# Reading substitutions in a minibinder for a YlxR domain protein

The target is a YlxR domain-containing protein from Alphaproteobacteria.

Target sequence: MISLNTHIPPPPEPFAFQQDPDPGTTGLEALEEEAIGGRRSPLRRCIVTGTVQDRSGMIRYAISPEGFVVPDLEGDLPGRGLWVTADRNVLIKAFKKSAFGRAARRSVRVDRNLPDLVEALLKRRCLDTIGLARRAGIAVAGFEKVREALKHGKAGVLLAASDGADDGRAKVRALAGEAPVIDLFDTGDLGHAFGRDHAVHAMLAPGRLAKRFLEDCRRYAGLRQSISGDGNCGPASAGRATDLTTS

Starting binder: MEFDKEDFLKFKKVVEAEYKFLKKELKKKNFSKKQKKVLKIKIRVLKTVLDIIKVLEKFGGSDDRDYYYAIFVIDYILRVFRKYLKDKKK

Predicted structure:
């Protein structure tokens, strides 16, 4: 077996491991307990808005020993989490309000690209979930395979490439019935998730993985950049326009 | 400043190699449930690092300042990984 620590460049000089996985219970944990009535709850308080909500619509951030704010979509990083609603405008307000530093009770460094980083990481997470579903045998790609699969049961999620023809998306929506339709990813993105050059249509079977995919899509849609005229439309509308909240 | 794109790319190669190695090791059916759990955690951490690396490559282009943040973030995550690596020696 090869040890990773012998082949990785040394860390930057100022790394201090004193900020271990258990930095103690500080104001953030106390606020969560007071606001949500218990530590078993999936509820978290957004450090920007003060709103208590389900963590499935939020993103966790950790503070590095050097004070950098680091997105933690998997929840694997040590220490207490700082939670922010999965909405680009809310995250941008965190800079204006110094919300990370206030919640962490220390000086922090927030990279100017943090919203774009989080958006890109969420996109990758969504596409990785599609790949996992394919390997688990609960996803199919291709219009004919989707249509055949729908003869034998309901879809958990239908996928239509964002850069596909309008009539192709309309065909998928017509087949969907009440199933959610996600059109957040282009043909190249979907293709890579299925191990192909491109994919225009796909489906995930109902179940836990489809539910997690939809939750991640909602977060991703909330972090997507608006190009024009959007104003304060709030979280992403594409996935939200379908009934993503029914499960 | 102390770190540049070349340092970042060396880091990326090391992480990619270890990720591929551990993925290969996981396919072996000889591990106990506990050993598989540890290996899966390591793979998840390396995947997180690789995802951040790949996203930051898109941002970094020609601006060395963006690699400064990337290197500190990645170093943080790999220090967490080193902790798990030491624990597997049991």
């Amino acid at each position: 077996m090869i040890s990773l620590n012998t082949h990785i460049p040394p860390p930057p000089e100022p790394f201090a491991f004193q900020q271990d996985p258990d930095p103690g219970t500080t104001g953030l944990e106390a606020l969560e307990e007071e606001a949500i009535g218990g530590r078993r709850s999936p509820l978290r308080r957004c450090i920007v808005t003060g709103t208590v909500q389900d963590r499935s619509g939020m993103i966790r951030y950790a503070i590095s020993p050097e004070g950098f704010v680091v997105p933690d979509l998997e929840g694997d990083l040590p220490g207490r989490g700082l939670w922010v609603t999965a909405d680009r405008n809310v995250l941008i307000k965190a800079f204006k309000k110094s919300a990370f530093g206030r919640a962490a009770r220390r000086s922090v460094r927030v990279d100017r690209n943090l919203p774009d980083l989080v958006e890109a990481l969420l996109k990758r997470r969504c596409l990785d979930t599609i790949g996992l579903a394919r390997r688990a045998g609960i996803a199919v790609a291709g219009f004919e395979k989707v249509r055949e699969a729908l003869k034998h049961g309901k879809a958990g999620v239908l996928l239509a490439a964002s850069d596909g023809a309008d009539d192709g998306r309309a065909k998928v929506r017509a087949l969907a019935g009440e199933a959610p339709v996600i059109d957040l990813f282009d043909t190249g993105d979907l293709g890579h998730a299925f191990g192909r050059d491109h994919a225009v249509h796909a489906m995930l079977a109902p179940g836990r993985l489809a539910k997690r995919f939809l939750e991640d899509c909602r977060r991703y849609a909330g972090l997507r950049q608006s190009i024009s005229g959007d104003g304060n439309c709030g979280p992403a509308s594409a996935g939200r326009a379908t009934d993503l909240t029914t499960s | 400043m102390e770190f540049d794109k070349e340092d970042f790319l060396k880091f990326k190669k090391v992480v990619e190699a270890e990720y591929k190695f551990l993925k290969k090791e996981l396919k072996k059916k000889n591990f106990s449930k506990k050993q598989k759990k540890v290996l899966k955690i390591k793979i998840r951490v390396l995947k997180t690092v690789l995802d951040i690396i790949k996203v930051l490559e898109k941002f970094g282009g020609s601006d060395d300042r963006d690699y400064y943040y990337a290197i500190f973030v990645i170093d943080y995550i790999l220090r967490v990984f080193r902790k798990y690596l030491k624990d597997k020696k049991k």

All structures and binding outcomes here are computed predictions, with no experimental backing.

## 1. Arg44Asn + Asp51Gly + Leu56Phe

Following Arg44Asn + Asp51Gly + Leu56Phe, the predicted complex is less stable than with the starting binder, our first baseline. Binder Arg44 and Asp51 form salt bridges with target Asp76 and Arg124, while binder Leu56 touches target Leu117. Losing both charges plausibly hurts, but the mutant cannot be placed reliably and no substitution is isolated.

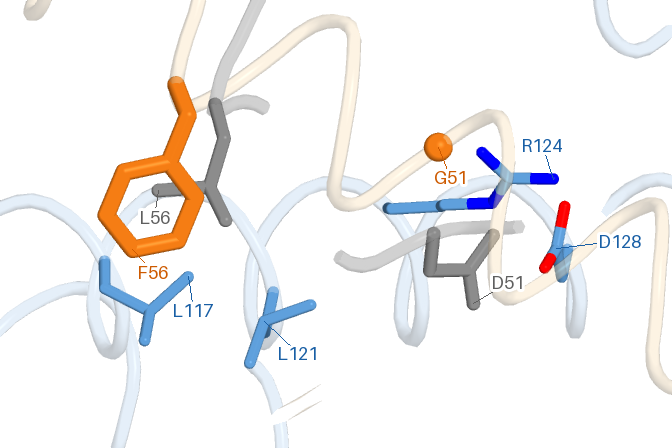
Asp51Gly and Leu56Phe near target Leu117 and Arg124, with old side chains gray, new ones orange and target residues blue. In every panel, a dashed line is a polar contact in that particular model; only those that persist from model to model count as bonds in the text.

## 2. Val55Asp

Compared with the baseline, the binder carrying Val55Asp shows a loss of predicted affinity. The valine, in helix 2, rests against target Leu117, Ala120 and Leu121. The mutant's placement is uncertain, but burying a carboxylate in this hydrophobic patch is probably costly.

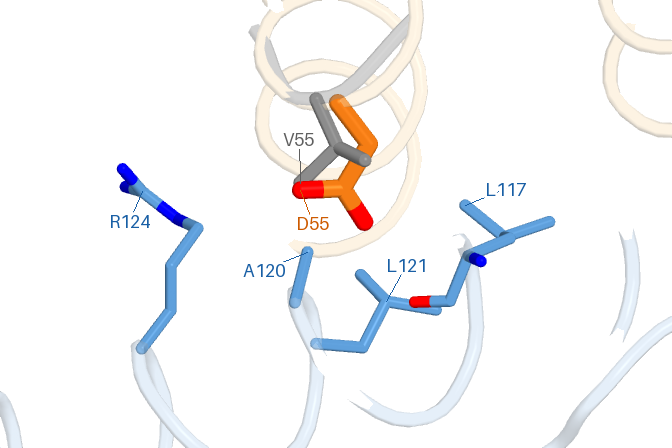
Val55Asp, overlaid on the baseline pose, with target Leu117, Ala120 and Leu121.

## 3. Ile71Lys

Grafting Ile71Lys onto the baseline leaves its predicted grip about unchanged. Neither side chain makes lasting target contact from this helix 3 position, which may explain the tolerance. The substitution is not kept.

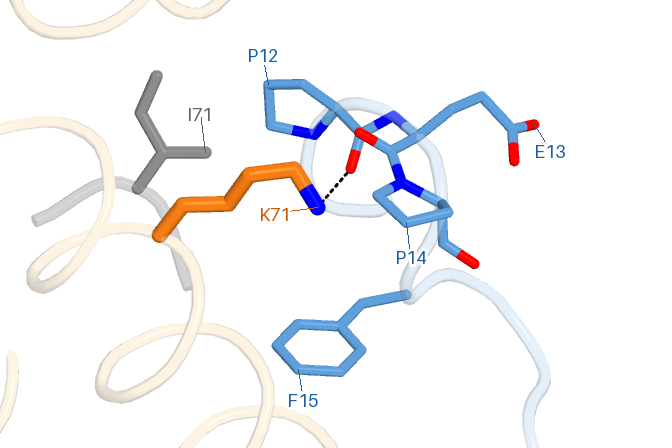
Ile71Lys with target Pro12, Glu13, Pro14 and Phe15.

## 4. Glu18Ala

If the binder undergoes Glu18Ala, its complex is expected to form less readily. This helix 1 glutamate has no persistent target partner, and the mutant has no dependable pose, so the contacts do not explain the loss.

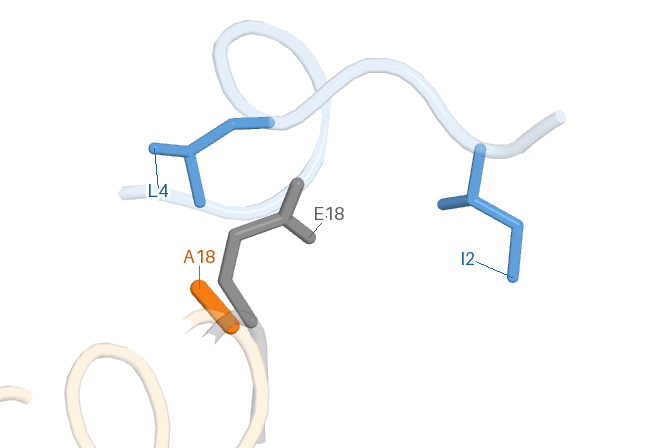
Glu18Ala, overlaid on the baseline pose, with target Ile2 and Leu4.

## 5. Leu56Ile

Following Leu56Ile, the modelled complex is less stable. The leucine, in helix 2, touches target Leu117. Isoleucine is similarly hydrophobic but branches nearer the backbone; without a reliable mutant structure, the cause remains unclear.

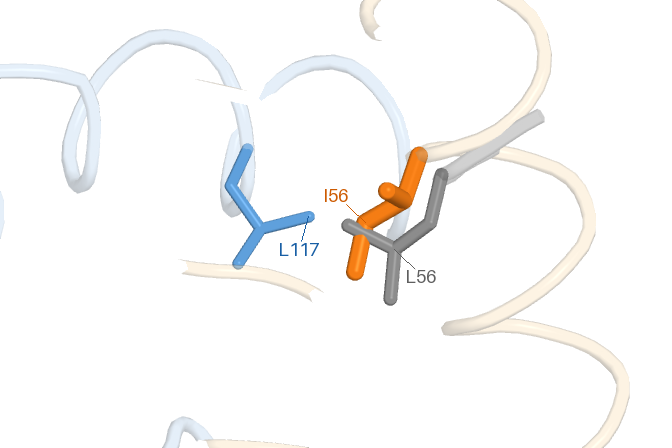
Leu56Ile beside target Leu117.

## 6. Val55Asn

Relative to the baseline, the Val55Asn mutant loses predicted affinity. Its pose is unresolved, but a neutral amide fares poorly where aspartate also does. This suggests that target Leu117, Ala120 and Leu121 need a nonpolar partner, not merely an uncharged one.

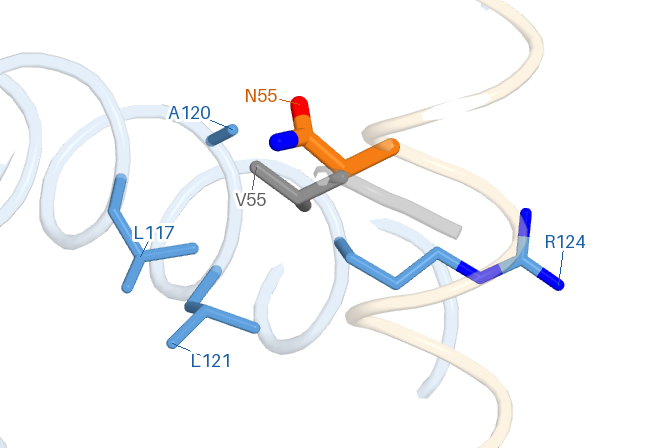
Val55Asn with target Leu117, Ala120 and Leu121.

## 7. Lys47Arg

Grafting Lys47Arg onto the baseline loosens its predicted grip. The lysine, in helix 2, already sits near the like charge of target Arg124. A bulkier cation might aggravate the repulsion, though the new contacts are unknown.

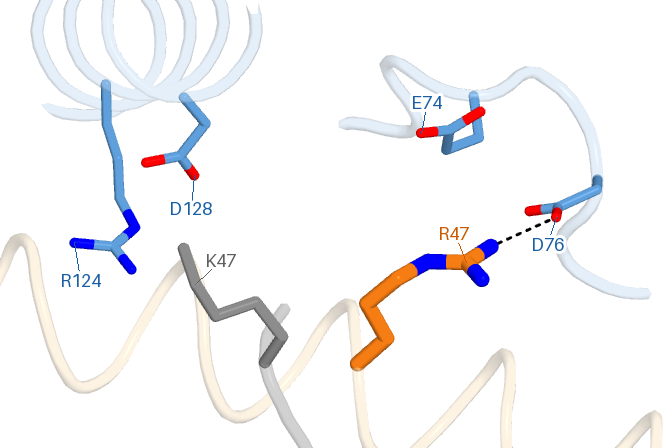
Lys47Arg with target Glu74, Asp76, Arg124 and Asp128.

## 8. Asp66Ser

With Asp66Ser, the complex is predicted to form about as readily. The aspartate, in helix 3, makes a salt bridge to target Arg112 and a hydrogen bond to target Asn113; serine only grazes Asn113. Those bonds apparently add little, perhaps because water competes for them. The starting binder remains the baseline.

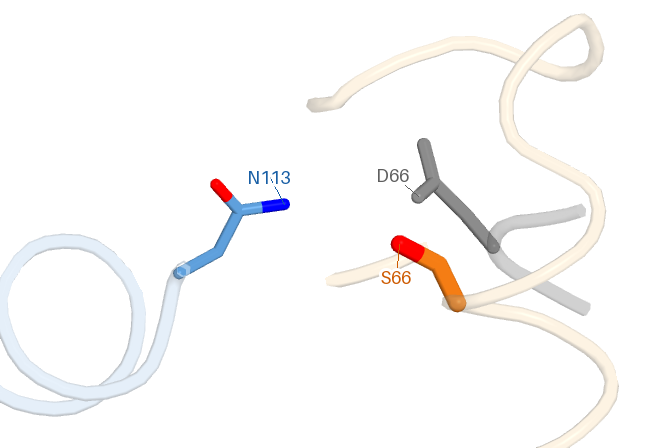
Asp66Ser near target Asn113, with the old binder overlaid on the new pose.

## 9. Val80Phe

Following Val80Phe, the predicted complex is more stable. From helix 3, valine touches only target Pro78, whereas phenylalanine also reaches target Leu31. The binder shifts, bringing its Ile41 against target Glu32 and Ile36. The ring probably buries more nonpolar surface, and this mutant becomes the baseline.

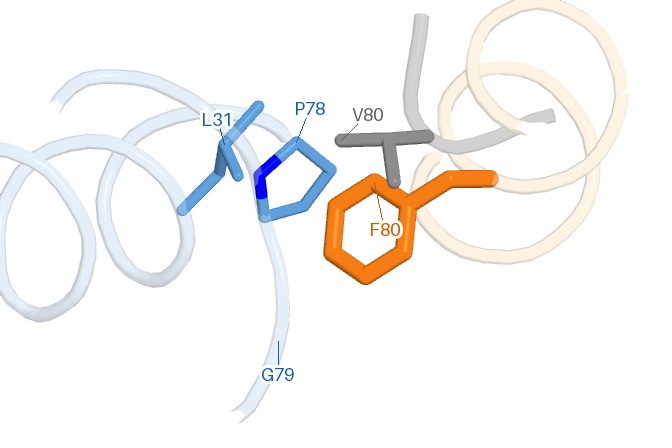
Val80Phe near target Leu31 and Pro78, with the old binder overlaid on the new pose.

## 10. Tyr76Trp

Compared with the new baseline, the binder carrying Tyr76Trp gains predicted affinity. The tyrosine, in helix 3, contacts target Ala62, Ser64, Pro65, Val70 and Pro78, and hydrogen-bonds to the Pro78 backbone. Tryptophan gives up that bond and Ala62 but adds target Leu77. Its broader ring seems to fit well enough to compensate, and it is carried forward.

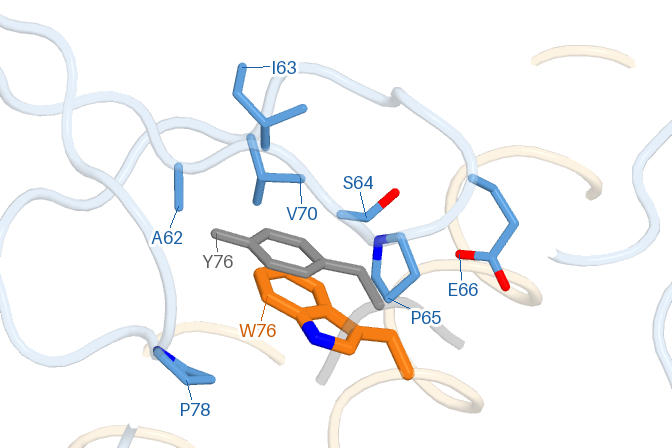
Tyr76Trp with target Ala62, Ser64, Pro65, Val70 and Pro78.

## 11. Thr48Trp + Leu56Arg + Phe59Tyr

Grafting Thr48Trp + Leu56Arg + Phe59Tyr onto the baseline greatly loosens its predicted grip. In helix 2, binder Thr48 touches target Leu77, while binder Leu56 and Phe59 both meet target Leu117. No trustworthy pose emerges. Crowding by tryptophan or added polarity beside Leu117 could be responsible.

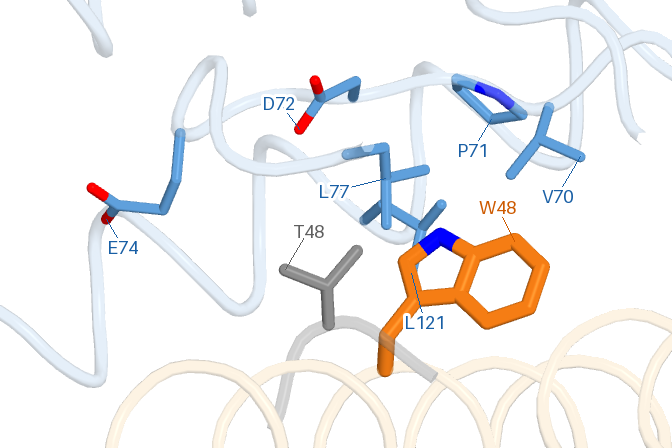
Thr48Trp with target Val70, Leu77 and Leu121.

## 12. Phe31Leu + Lys54Asp + Val73Ile

If the binder undergoes Phe31Leu + Lys54Asp + Val73Ile, its complex is expected to form more readily. At binder position 54, in helix 2, a like-charge pairing with target Arg124 becomes a salt bridge. Binder position 73 still touches target Val70, and loop position 31 has no regular partner before or after. Charge reversal is a plausible explanation but is not tested alone. All three substitutions join the baseline.

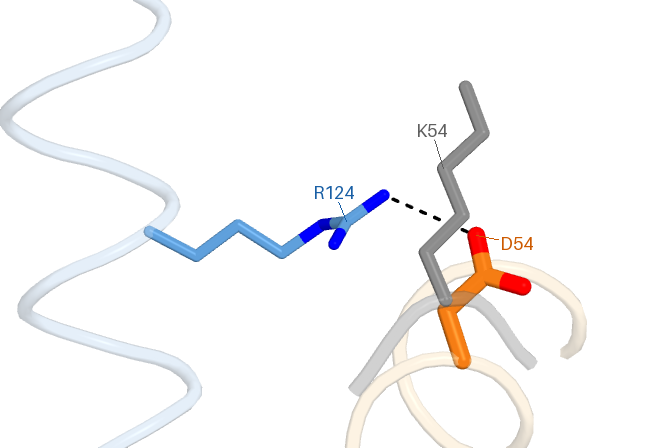
Lys54Asp beside target Arg124.

## 13. Tyr69Phe + Ile77Val + Leu85Arg

Following Tyr69Phe + Ile77Val + Leu85Arg, the computed complex is less stable. Without its hydroxyl, binder residue 69 loses a hydrogen bond to the target Val69 backbone. Binder Ile77 leans on target Pro78, whereas the shorter valine merely brushes target Leu77. Either helix 3 loss could matter; binder loop position 85 makes no sustained contact in either form.

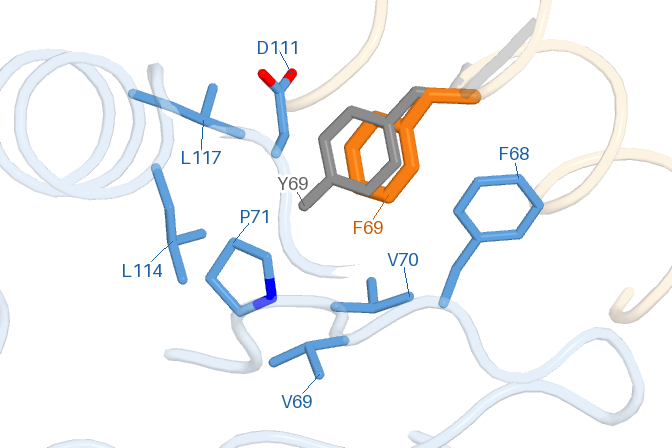
Tyr69Phe with target Phe68, Val69, Val70 and Asp111.

## 14. Leu56Ile

Against the current baseline, Leu56Ile shows essentially no change in predicted affinity and is not kept. Isoleucine preserves the contact with target Leu117. The same substitution is unfavorable in mutant 5, so its effect appears to depend on the surrounding design.

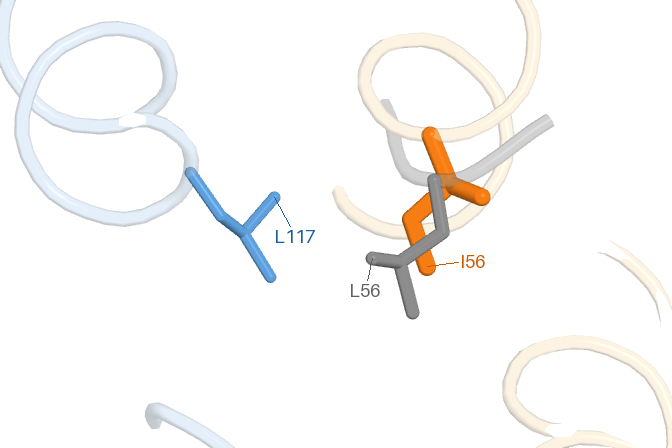
Leu56Ile next to target Leu117.

## 15. Phe11Tyr + Arg44Ser + Arg79Ile

Adding Phe11Tyr + Arg44Ser + Arg79Ile to the baseline sharply weakens its modelled grip. Binder Arg44 and Arg79 form salt bridges with target Asp76 and Glu66; their replacements still touch these acids but offer no countercharge. Binder residue 11 also loses target Pro12. The missing bridges are likely contributors, though the effects cannot be separated.

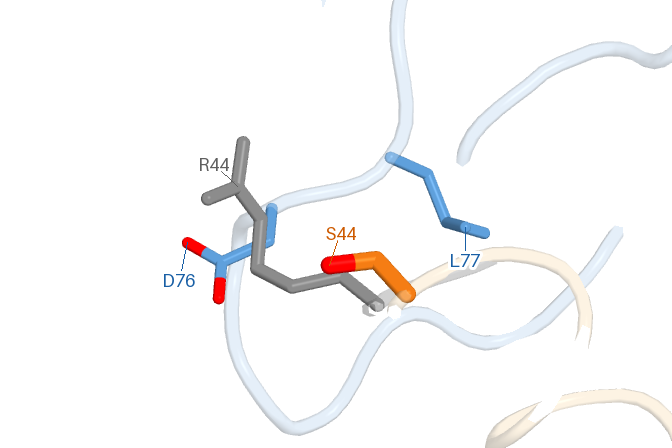
Arg44Ser near target Asp76 and Leu77, with the old binder overlaid on the new pose.

## 16. Ser62Asp

With Ser62Asp, the complex is expected to form about as readily. Neither residue engages the target from this loop, so the added charge probably goes unfelt. The baseline stays.

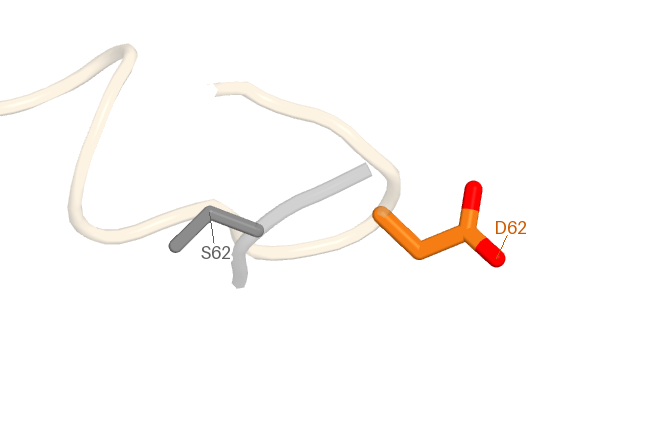
Ser62Asp, with the old binder overlaid on the new pose and no target residue close enough to draw.

## 17. Lys20Glu

Following Lys20Glu, the predicted complex is about equally stable. This helix 1 position lacks a consistent target partner with either charge. Binder Tyr84 picks up target Leu28 as the pose shifts, without evident benefit, and the substitution is dropped.

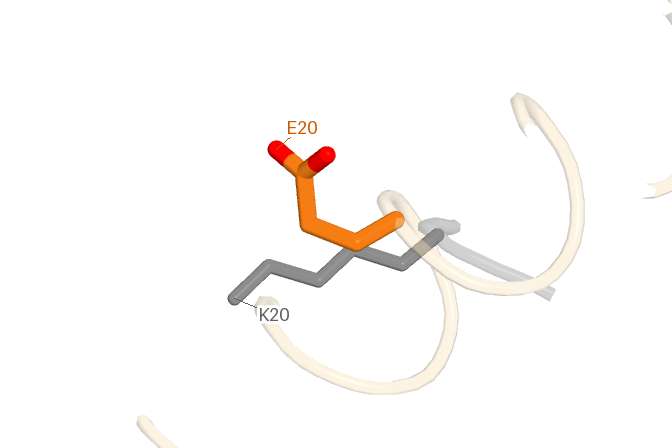
Lys20Glu, with no target residue close enough to draw.

## 18. Val14Leu + Glu18Ser + Arg82Glu

Compared with the baseline, the binder carrying Val14Leu + Glu18Ser + Arg82Glu loses predicted affinity. Binder residue 14 trades a glancing contact with target His7 for one with Phe15, binder residue 82 stops brushing target Phe17, and binder residue 18 remains unengaged. Binder Tyr68 also leaves target Phe68. These small changes offer no clear explanation.

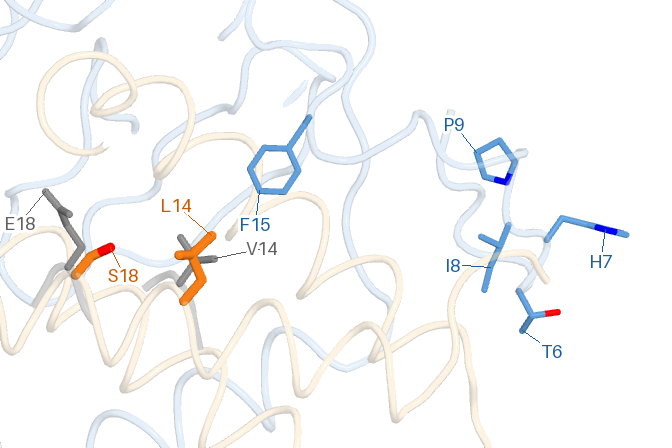
Val14Leu and Glu18Ser with target His7, Ile8 and Phe15.

## What this target wants from a binder

The best design is mutant 12, which carries Phe31Leu + Lys54Asp + Val73Ile + Tyr76Trp + Val80Phe. It has a confidently modelled interface and is predicted to bind far better than the starting binder.

Final sequence: MEFDKEDFLKFKKVVEAEYKFLKKELKKKNLSKKQKKVLKIKIRVLKTVLDIIDVLEKFGGSDDRDYYYAIFIIDWILRFFRKYLKDKKK

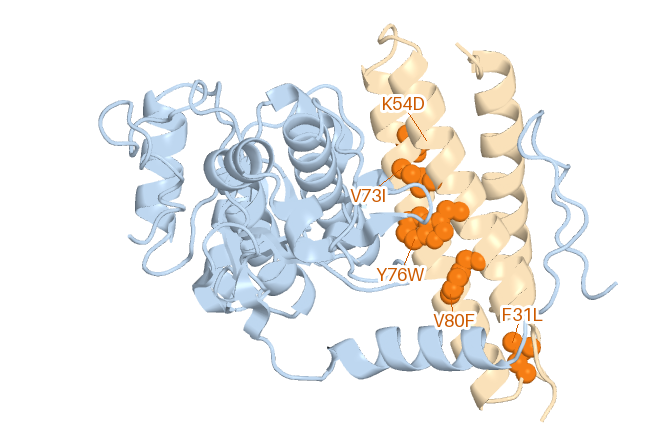
The final complex, with the target pale blue, the binder pale orange and side chains that differ from the start as orange spheres.

Binder helices 2 and 3 carry most of the interface. On helix 3, the predictions favor large aromatics around target Pro78: tryptophan at position 76 and phenylalanine at 80, each supported by a single substitution. On helix 2, they favor nonpolar side chains facing target Leu117, Ala120 and Leu121, most clearly binder Val55.

They also favor complementary charges, although this evidence comes from combined substitutions: binder Arg44 and Arg79 opposite target Asp76 and Glu66, and binder Asp51 and Asp54 opposite target Arg124. With the same caution, they favor keeping binder Tyr69 for its hydrogen bond and Ile77 for its packing.

In the binder, the predictions argue against polar residues at 55, arginine at 47 and, less certainly, bulk at 48 or charge at 56. They also favor leaving Glu18 alone: it has no lasting target contact, yet both mutants that replace it fare worse.